Engineer: The target is an NAD(P)H-dependent oxidoreductase from a Verrucomicrobiota bacterium.

Target sequence: MEEPSSEYLIVSGSLRSNSRSRAMAQFLTDCYRSQGIAAQMIDLRSLPLPFCDGEAAYDHESVIAVSKTISSARVVIIATPIYNFDASAALKNLIELTGESWEDKIVGFLCAAGGSASYMSVMSFANSLMLDFRCLIIPRMVYATNEDFSDGQLSSSEVRQRVRALALASTRIRNS

Starting nanobody, numbered sequentially along the chain: EVQLVESGGGLVQAGGSLRLSCVASGITLSRFYNAWYRQPPGNERDWVATIFLTVPLYADSVKGRFTVSRDNAKNTLYLQMNSLEPEDTATYYCWDGDLDIWGQGTLVTVSS

Predicted starting complex, target first:
């Protein structure tokens, strides 16, 4: 049986149909493609997971499948809306369900917020990944606000360049 | 070049069934992440069903009525739609998540 083997995984953590952070994830996919990289994207809106109950939820087929995909990746880029100064609840649930699959991952962030007041707010989520799973966080976190989007797409030239820089950095950072 | 082409849409009475097909051309590699979306008239495109690896997943509104499946030998994604209701009226699109490409859509109209 062939398994997914993408070294680069992009996780879109929004459950909204019209999502700015998903637009950032889509642009990042293009950035990887321009570098000859076929990154895998998973979208939590189209891949519902059970709530973690600390027991039976771990055995759900969708959790097992996603765990394999995360485990196979070296680099995981998390695209998240900023809710209440943190990542989305869906992403927290994903981490709880797939736990050990995150060990030693290289992790980057694409963050979309309503305004600049919540800048850096994902750092608590990043801290948890570092402490629990020894993840290395790419020091090129990309933060975008409503003004950086037009017609549902990432339009700011400055933010687009930061996404390209994140993509490039992710190819050079190793956890060895 | 990979293209996705949907077919099987049409007019059906409430309670009826349709089977949608989405044929992928230009690729023979295993595909792992495929989905159906639909766009009701005047509304946004909504997720319907996914097959991820071998695991089928469904939106609550279609659970028990719709079945997603994939035949890799034919490069075809299917959506079997049973017990159709007028609320299922929409243009249905297939999406390949491994390639991030969309088909052109096929219209399903469910009359009361």
């Amino acid at each position: 049986m062939e398994e997914p083997s993408s070294e680069y995984l992009i996780v879109s953590g929004s459950l909204r149909s019209n999502s700015r952070s998903r637009a950032m994830a889509q642009f990042l996919t293009d950035c990887y493609r321009s570098q000859g990289i076929a990154a895998q994207m998973i979208d939590l809106r189209s891949l519902p997971l059970p709530f973690c109950d600390g027991e039976a939820a771990y055995d759900h087929e969708s959790v097992i499948a996603v765990s394999k995909t995360i485990s196979s990746a070296r680099v995981v880029i998390i695209a998240t809306p900023i809710y209440n100064f943190d990542a989305s609840a869906a992403l927290k649930n994903l981490i709880e369900l797939t736990g050990e699959s995150w060990e030693d991952k290289i992790v980057g962030f694409l963050c979309a917020a309503g305004g600049s007041a919540s800048y850096m707010s994902v750092m608590s989520f990043a801290n948890s990944l570092m402490l629990d799973f020894r993840c290395l966080i790419i020091p090129r976190m990309v933060y975008a606000t409503n003004e950086d989007f037009s017609d549902g797409q990432l339009s700011s030239s400055e933010v687009r360049q930061r996404v390209r820089a994140l993509a490039l950095a992710s190819t050079r950072i190793r956890n060895s | 070049e990979v293209q996705l082409v949907e077919s099987g849409g049409g007019l059906v009475q409430a309670g009826g069934s349709l089977r949608l097909s989405c044929v992928a051309s230009g690729i023979t590699l295993s595909r792992f992440y495929n989905a159906w979306y639909r766009q009701p008239p005047g509304n946004e495109r909504d997720w319907v069903a996914t097959i991820f690896l071998t695991v089928p997943l469904y939106a609550d509104s279609v659970k028990g009525r719709f079945t997603v499946s994939r035949d890799n030998a034919k490069n075809t994604l299917y959506l079997q739609m049973n017990s159709l209701e007028p609320e299922d009226t929409a243009t249905y699109y297939c999406w390949d998540g491994d390639l991030d490409i969309w088909g052109q859509g096929t219209l399903v109209t469910v009359s009361s």

Analyst: None of these binders has been made or assayed, so every structure and binding effect here is a prediction.

Engineer: The first candidate is F32M+V55I. What do the original residues touch?

Analyst: F32, in CDR1, rests against the target's E2, E3 and P4, and V55, in CDR2, against its E61 and S62. The pair is predicted to be damaging, so the starting design remains the reference. The model cannot place this binder reliably, leaving no contacts to show which change is responsible.

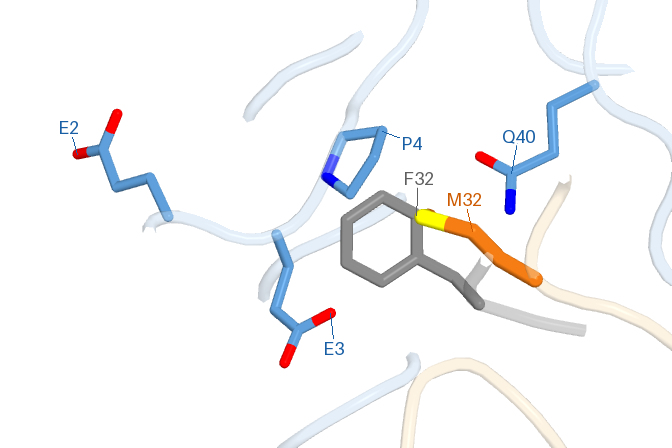
F32M near target E2, E3, P4 and Q40, with the old side chain gray, the new one orange and target residues blue. Each close-up shows one of several predicted models, with close polar atoms joined by dashes; the text counts only contacts that most of the models share.

Engineer: What about L57W, in CDR2?

Analyst: L57 lies on the target's L47 and P48. Tryptophan comes out behind in the prediction. It keeps those contacts and reaches target L49 and S62, while binder F32 loses target E3. The bulky ring may shift the binder, though the contacts don't clearly explain the result.

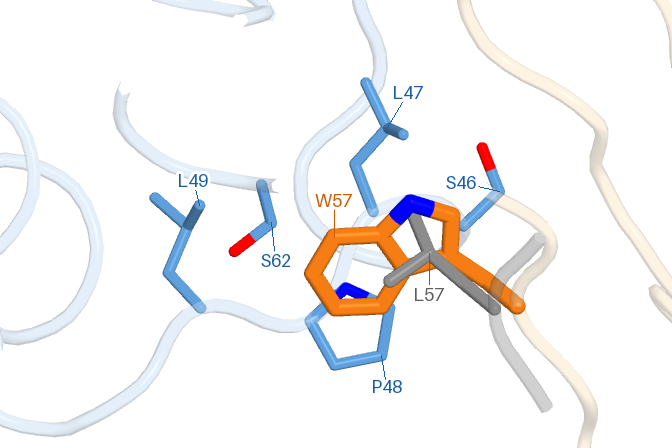
L57W beside target S46, L47, P48, L49 and S62.

Engineer: And G97L, in CDR3?

Analyst: G97 only grazes the target's Q40 and M41. Leucine is predicted to boost binding, and this becomes the reference. L97 packs against target R22, M41, I42 and D43, and its backbone hydrogen-bonds to Q26. Binder F32 also moves from target E3 and P4 toward Q40 and I42. A side chain here probably fills space that glycine leaves empty.

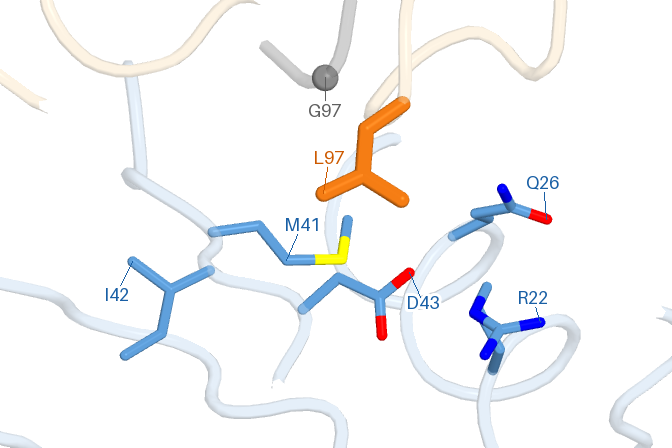
G97L, with the old binder laid onto the new pose, among target R22, Q26, M41, I42 and D43.

Engineer: How does Y33T fare?

Analyst: Y33, in CDR1, lies against target I42, D43 and L47, hydrogen-bonding to the D43 backbone and to both backbone and side chain of S46. The predicted effect is negative, so tyrosine stays. T33 makes a hydrogen bond to the target's M41 backbone instead. Threonine is probably too short to reach the former partners.

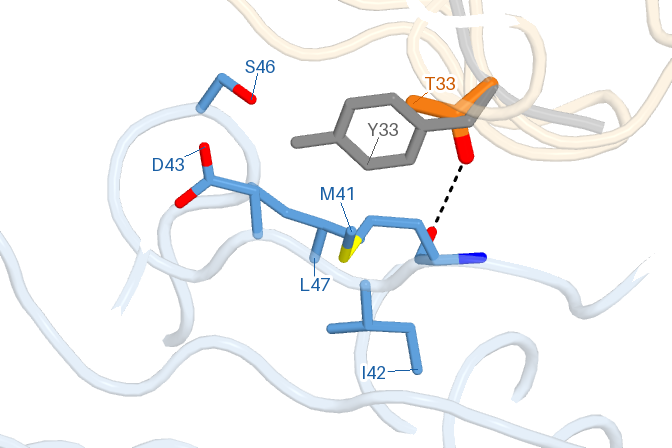
Y33T with target M41, I42, D43, S46 and L47.

Engineer: Take F32L+Y33Q+L99K.

Analyst: F32 now contacts target Q40, I42 and T69, Y33 holds D43 and S46, and L99 in CDR3 just brushes R33. This candidate is more likely to bind, by the model, and all three changes carry forward. L32 keeps Q40 and T69. Q33 preserves hydrogen bonds to the D43 backbone and S46, suggesting that polar reach matters more than the ring. K99 sits near the target's likewise positive R33, which would normally be unfavorable. No single change can take the credit.

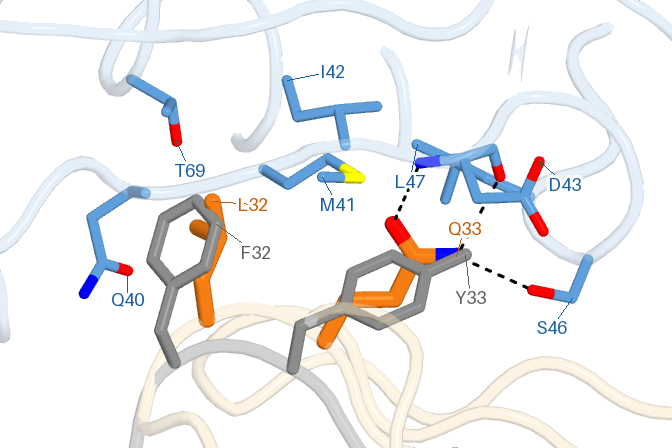
Y33Q and F32L beside target Q40, M41, I42, D43, S46, L47 and T69.

Engineer: What happens with A35Y+L53W?

Analyst: A35, in CDR1, has little contact with target S46, while L53, in CDR2, leans on target P4 and A65. The pair is predicted to diminish binding sharply and is dropped. No trustworthy pose emerges. Both side chains grow considerably, so crowding is plausible at either site.

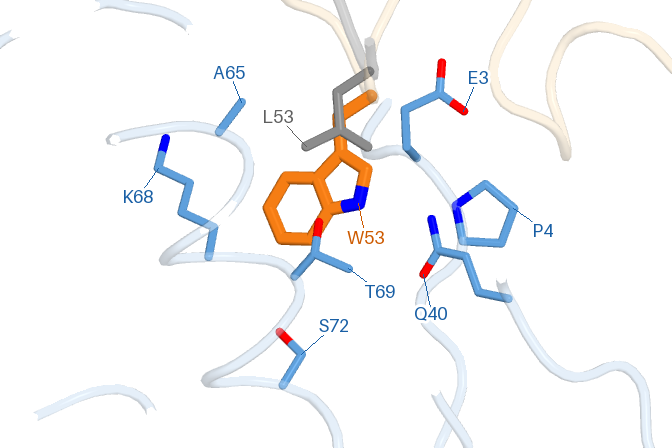
L53W near target E3, P4, Q40, A65, K68, T69 and S72.

Engineer: And T50I+D98G?

Analyst: T50, in CDR2, hydrogen-bonds to the target's S46 backbone, and D98, in CDR3, rests on target T29. This candidate comes out far behind in the prediction, with no dependable pose. Isoleucine lacks threonine's hydroxyl and glycine may loosen the loop, but those explanations cannot be separated.

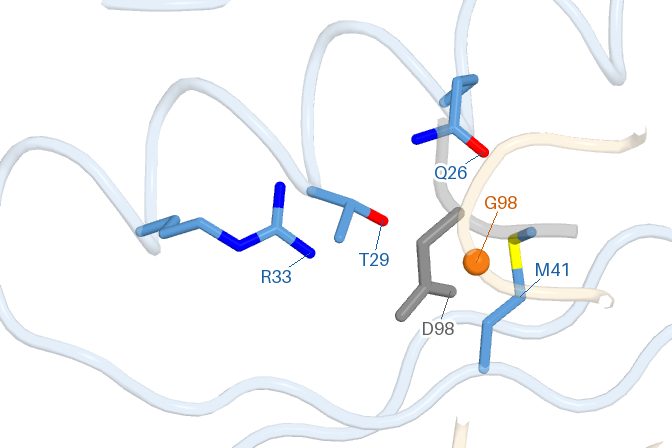
D98G beside target Q26, T29, R33 and M41.

Engineer: What does R31L do?

Analyst: R31, in CDR1, packs against the target's P4. Leucine leaves the binder less likely to bind, by the model, so arginine stays. L31 still touches P4, so the contacts offer no explanation. Arginine's charge may suit the nearby acidic E2 and E3 of the target.

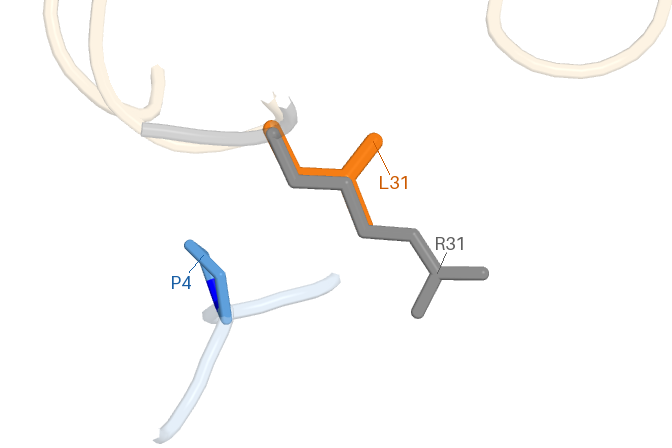
R31L against target P4.

Engineer: Consider L97N+K99E.

Analyst: L97 touches target R22, M41 and D43, with a backbone hydrogen bond to Q26, and K99 is close to target R33. The pair is predicted to be tolerated, with about the same result, and the reference stands. N97 hydrogen-bonds to R22 and the M41 backbone, and E99 forms a salt bridge with R33, while binder W95 loses R22. The polar gains may simply offset lost packing, especially as polar groups must shed water to pair up.

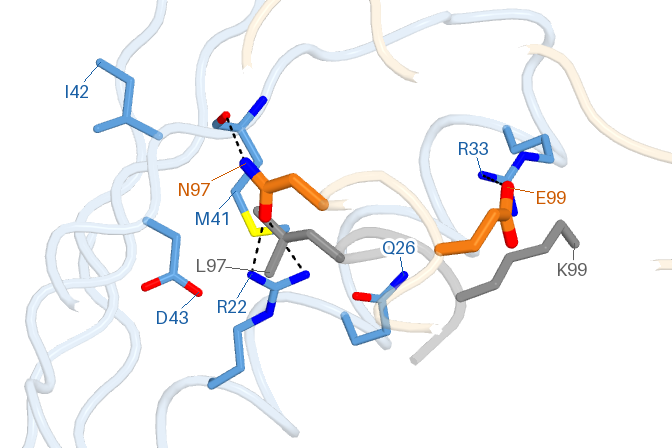
L97N and K99E among target R22, Q26, R33, M41, I42 and D43.

Engineer: How about T50H+L53F+T54H, all in CDR2?

Analyst: T50 bonds to the target's S46 backbone, L53 meets its P4 and A65, and T54 skims its E3. The predicted effect is strongly negative, and none is kept. The binder's placement is too uncertain to read contacts from. This echoes the earlier losses involving positions 50 and 53 and may reflect limited room for rings, although neither position changes alone.

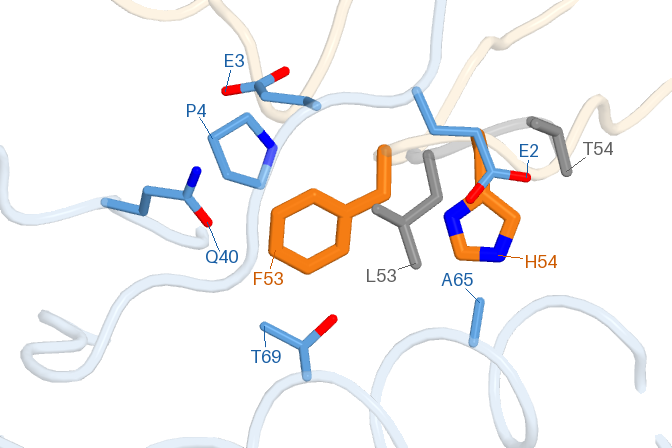
L53F and T54H near target E2, E3, P4, Q40, A65 and T69.

Engineer: What of L57V+D98S?

Analyst: L57 covers target L47 and P48, and D98 touches target T29. Together the changes are predicted to be advantageous, giving a new reference. V57 retains only P48, S98 still meets T29, and the binder's framework W47 gains a hydrogen bond to the target's S46 backbone. A smaller residue at 57 may let that region settle, consistent with the tryptophan result, but removing the charge at 98 could also contribute.

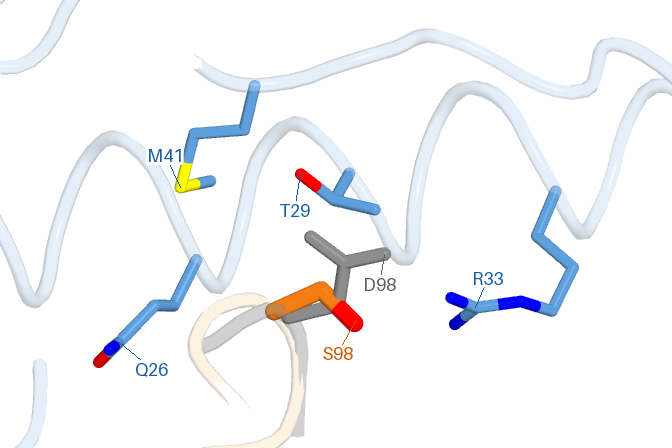
D98S with target Q26, T29, R33 and M41.

Engineer: Next is F52W+W95V+D100E.

Analyst: F52, in CDR2, nestles among target I42, L47, A65, V66 and T69. In CDR3, W95 lies against target R22 and D43, and D100 against Q26. The combination is predicted to be severely damaging and is set aside, with no credible pose. Tryptophan might overfill the hydrophobic patch, or valine might leave a gap at 95, and D100E cannot be cleared either.

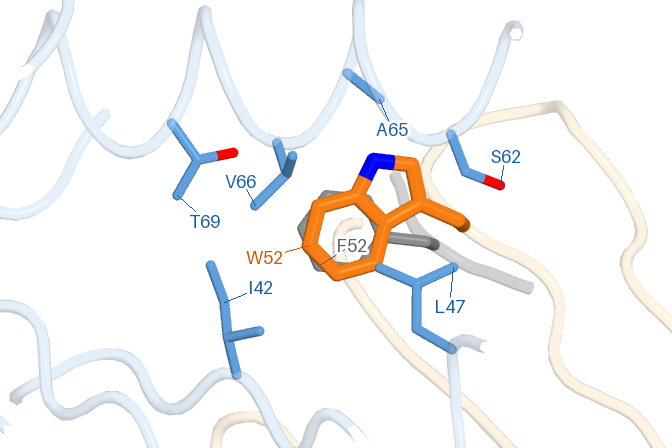
F52W among target I42, L47, S62, A65, V66 and T69.

Engineer: And L97V+D100N?

Analyst: L97 spans target R22, M41 and D43, its backbone bonded to Q26, which D100 also touches. This pair comes out ahead in the prediction and becomes the reference. V97 packs only on M41, and N100 adds a hydrogen bond to Q26. Binder S98 moves from target T29 to Q40 and hydrogen-bonds to the M41 backbone, while binder K99 leaves target R33. The loop seems to find a better seat, though the contribution of each change is unresolved.

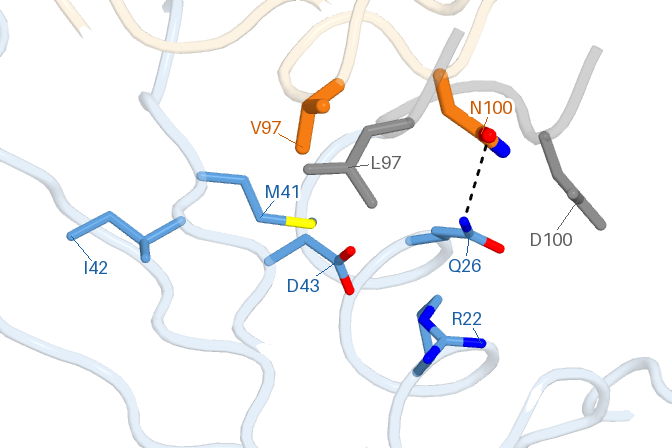
L97V and D100N beside target R22, Q26, M41, I42 and D43.

Engineer: How does Q33L+N100H compare?

Analyst: Q33 hydrogen-bonds to the target's D43 backbone and S46, and N100 to its Q26. The pair is predicted to diminish binding, so the reference holds. L33 touches target L47, and H100 still rests on Q26, but neither keeps those hydrogen bonds. Their loss is the likely cost, which fits the threonine result at 33.

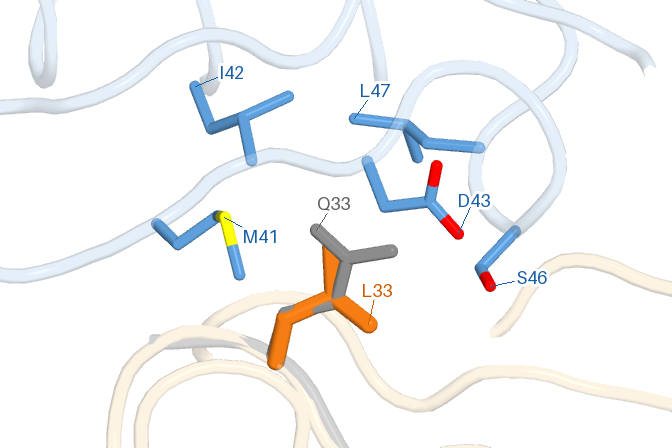
Q33L near target M41, I42, D43, S46 and L47.

Engineer: What about F52I?

Analyst: F52 contacts target I42, L47, A65 and V66. With isoleucine the binder is less likely to bind, by the model. I52 reaches only L47 and A65, and in CDR3, S98 and N100 lose their hydrogen bonds to the target. Isoleucine is hydrophobic too, but probably cannot cover this patch as the broader ring does.

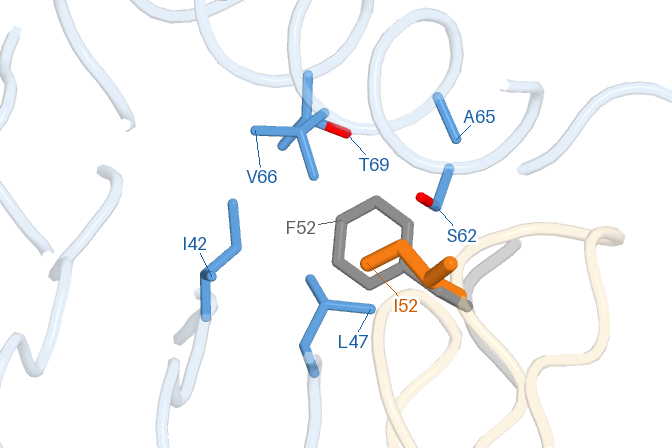
F52I among target I42, L47, S62, A65, V66 and T69.

Engineer: Which design is best overall?

Analyst: The one carrying F32L+Y33Q+L57V+G97V+D98S+L99K+D100N. It comes out far ahead of the start in the prediction, and its interface is modelled with confidence.

Final sequence: EVQLVESGGGLVQAGGSLRLSCVASGITLSRLQNAWYRQPPGNERDWVATIFLTVPVYADSVKGRFTVSRDNAKNTLYLQMNSLEPEDTATYYCWDVSKNIWGQGTLVTVSS

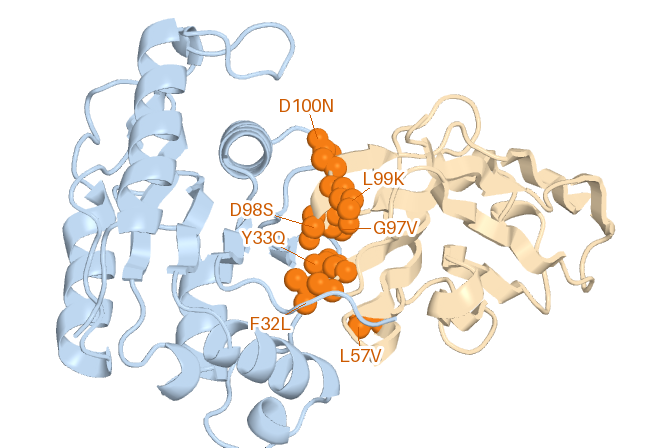
The whole final complex, with the target pale blue, the binder pale orange and side chains that differ from the start as orange spheres.

Engineer: So what does this target want from a binder?

Analyst: The predictions favor phenylalanine at 52, covering the target's hydrophobic I42, L47, A65 and V66, and a long polar side chain at 33, such as glutamine, reaching the target's D43 backbone and S46. The binder's T50 also bonds to that S46 backbone, while W47 and a compact V57 rest on target P48.

In CDR3, they favor a modest side chain at 97 against target M41, with neutral polar residues at 98 and 100 bonding to the M41 backbone and Q26, although much of that evidence comes from combined changes. Positive R31 and K99 both meet target E3 in the final model, with K99 forming a salt bridge.

They disfavor tryptophan at 57, isoleucine at 52, leucine at 31, and short or nonpolar residues at 33. Replacing T50 or putting rings at 53 also looks risky, though only in combinations. Extra contacts alone do not reliably improve predicted binding.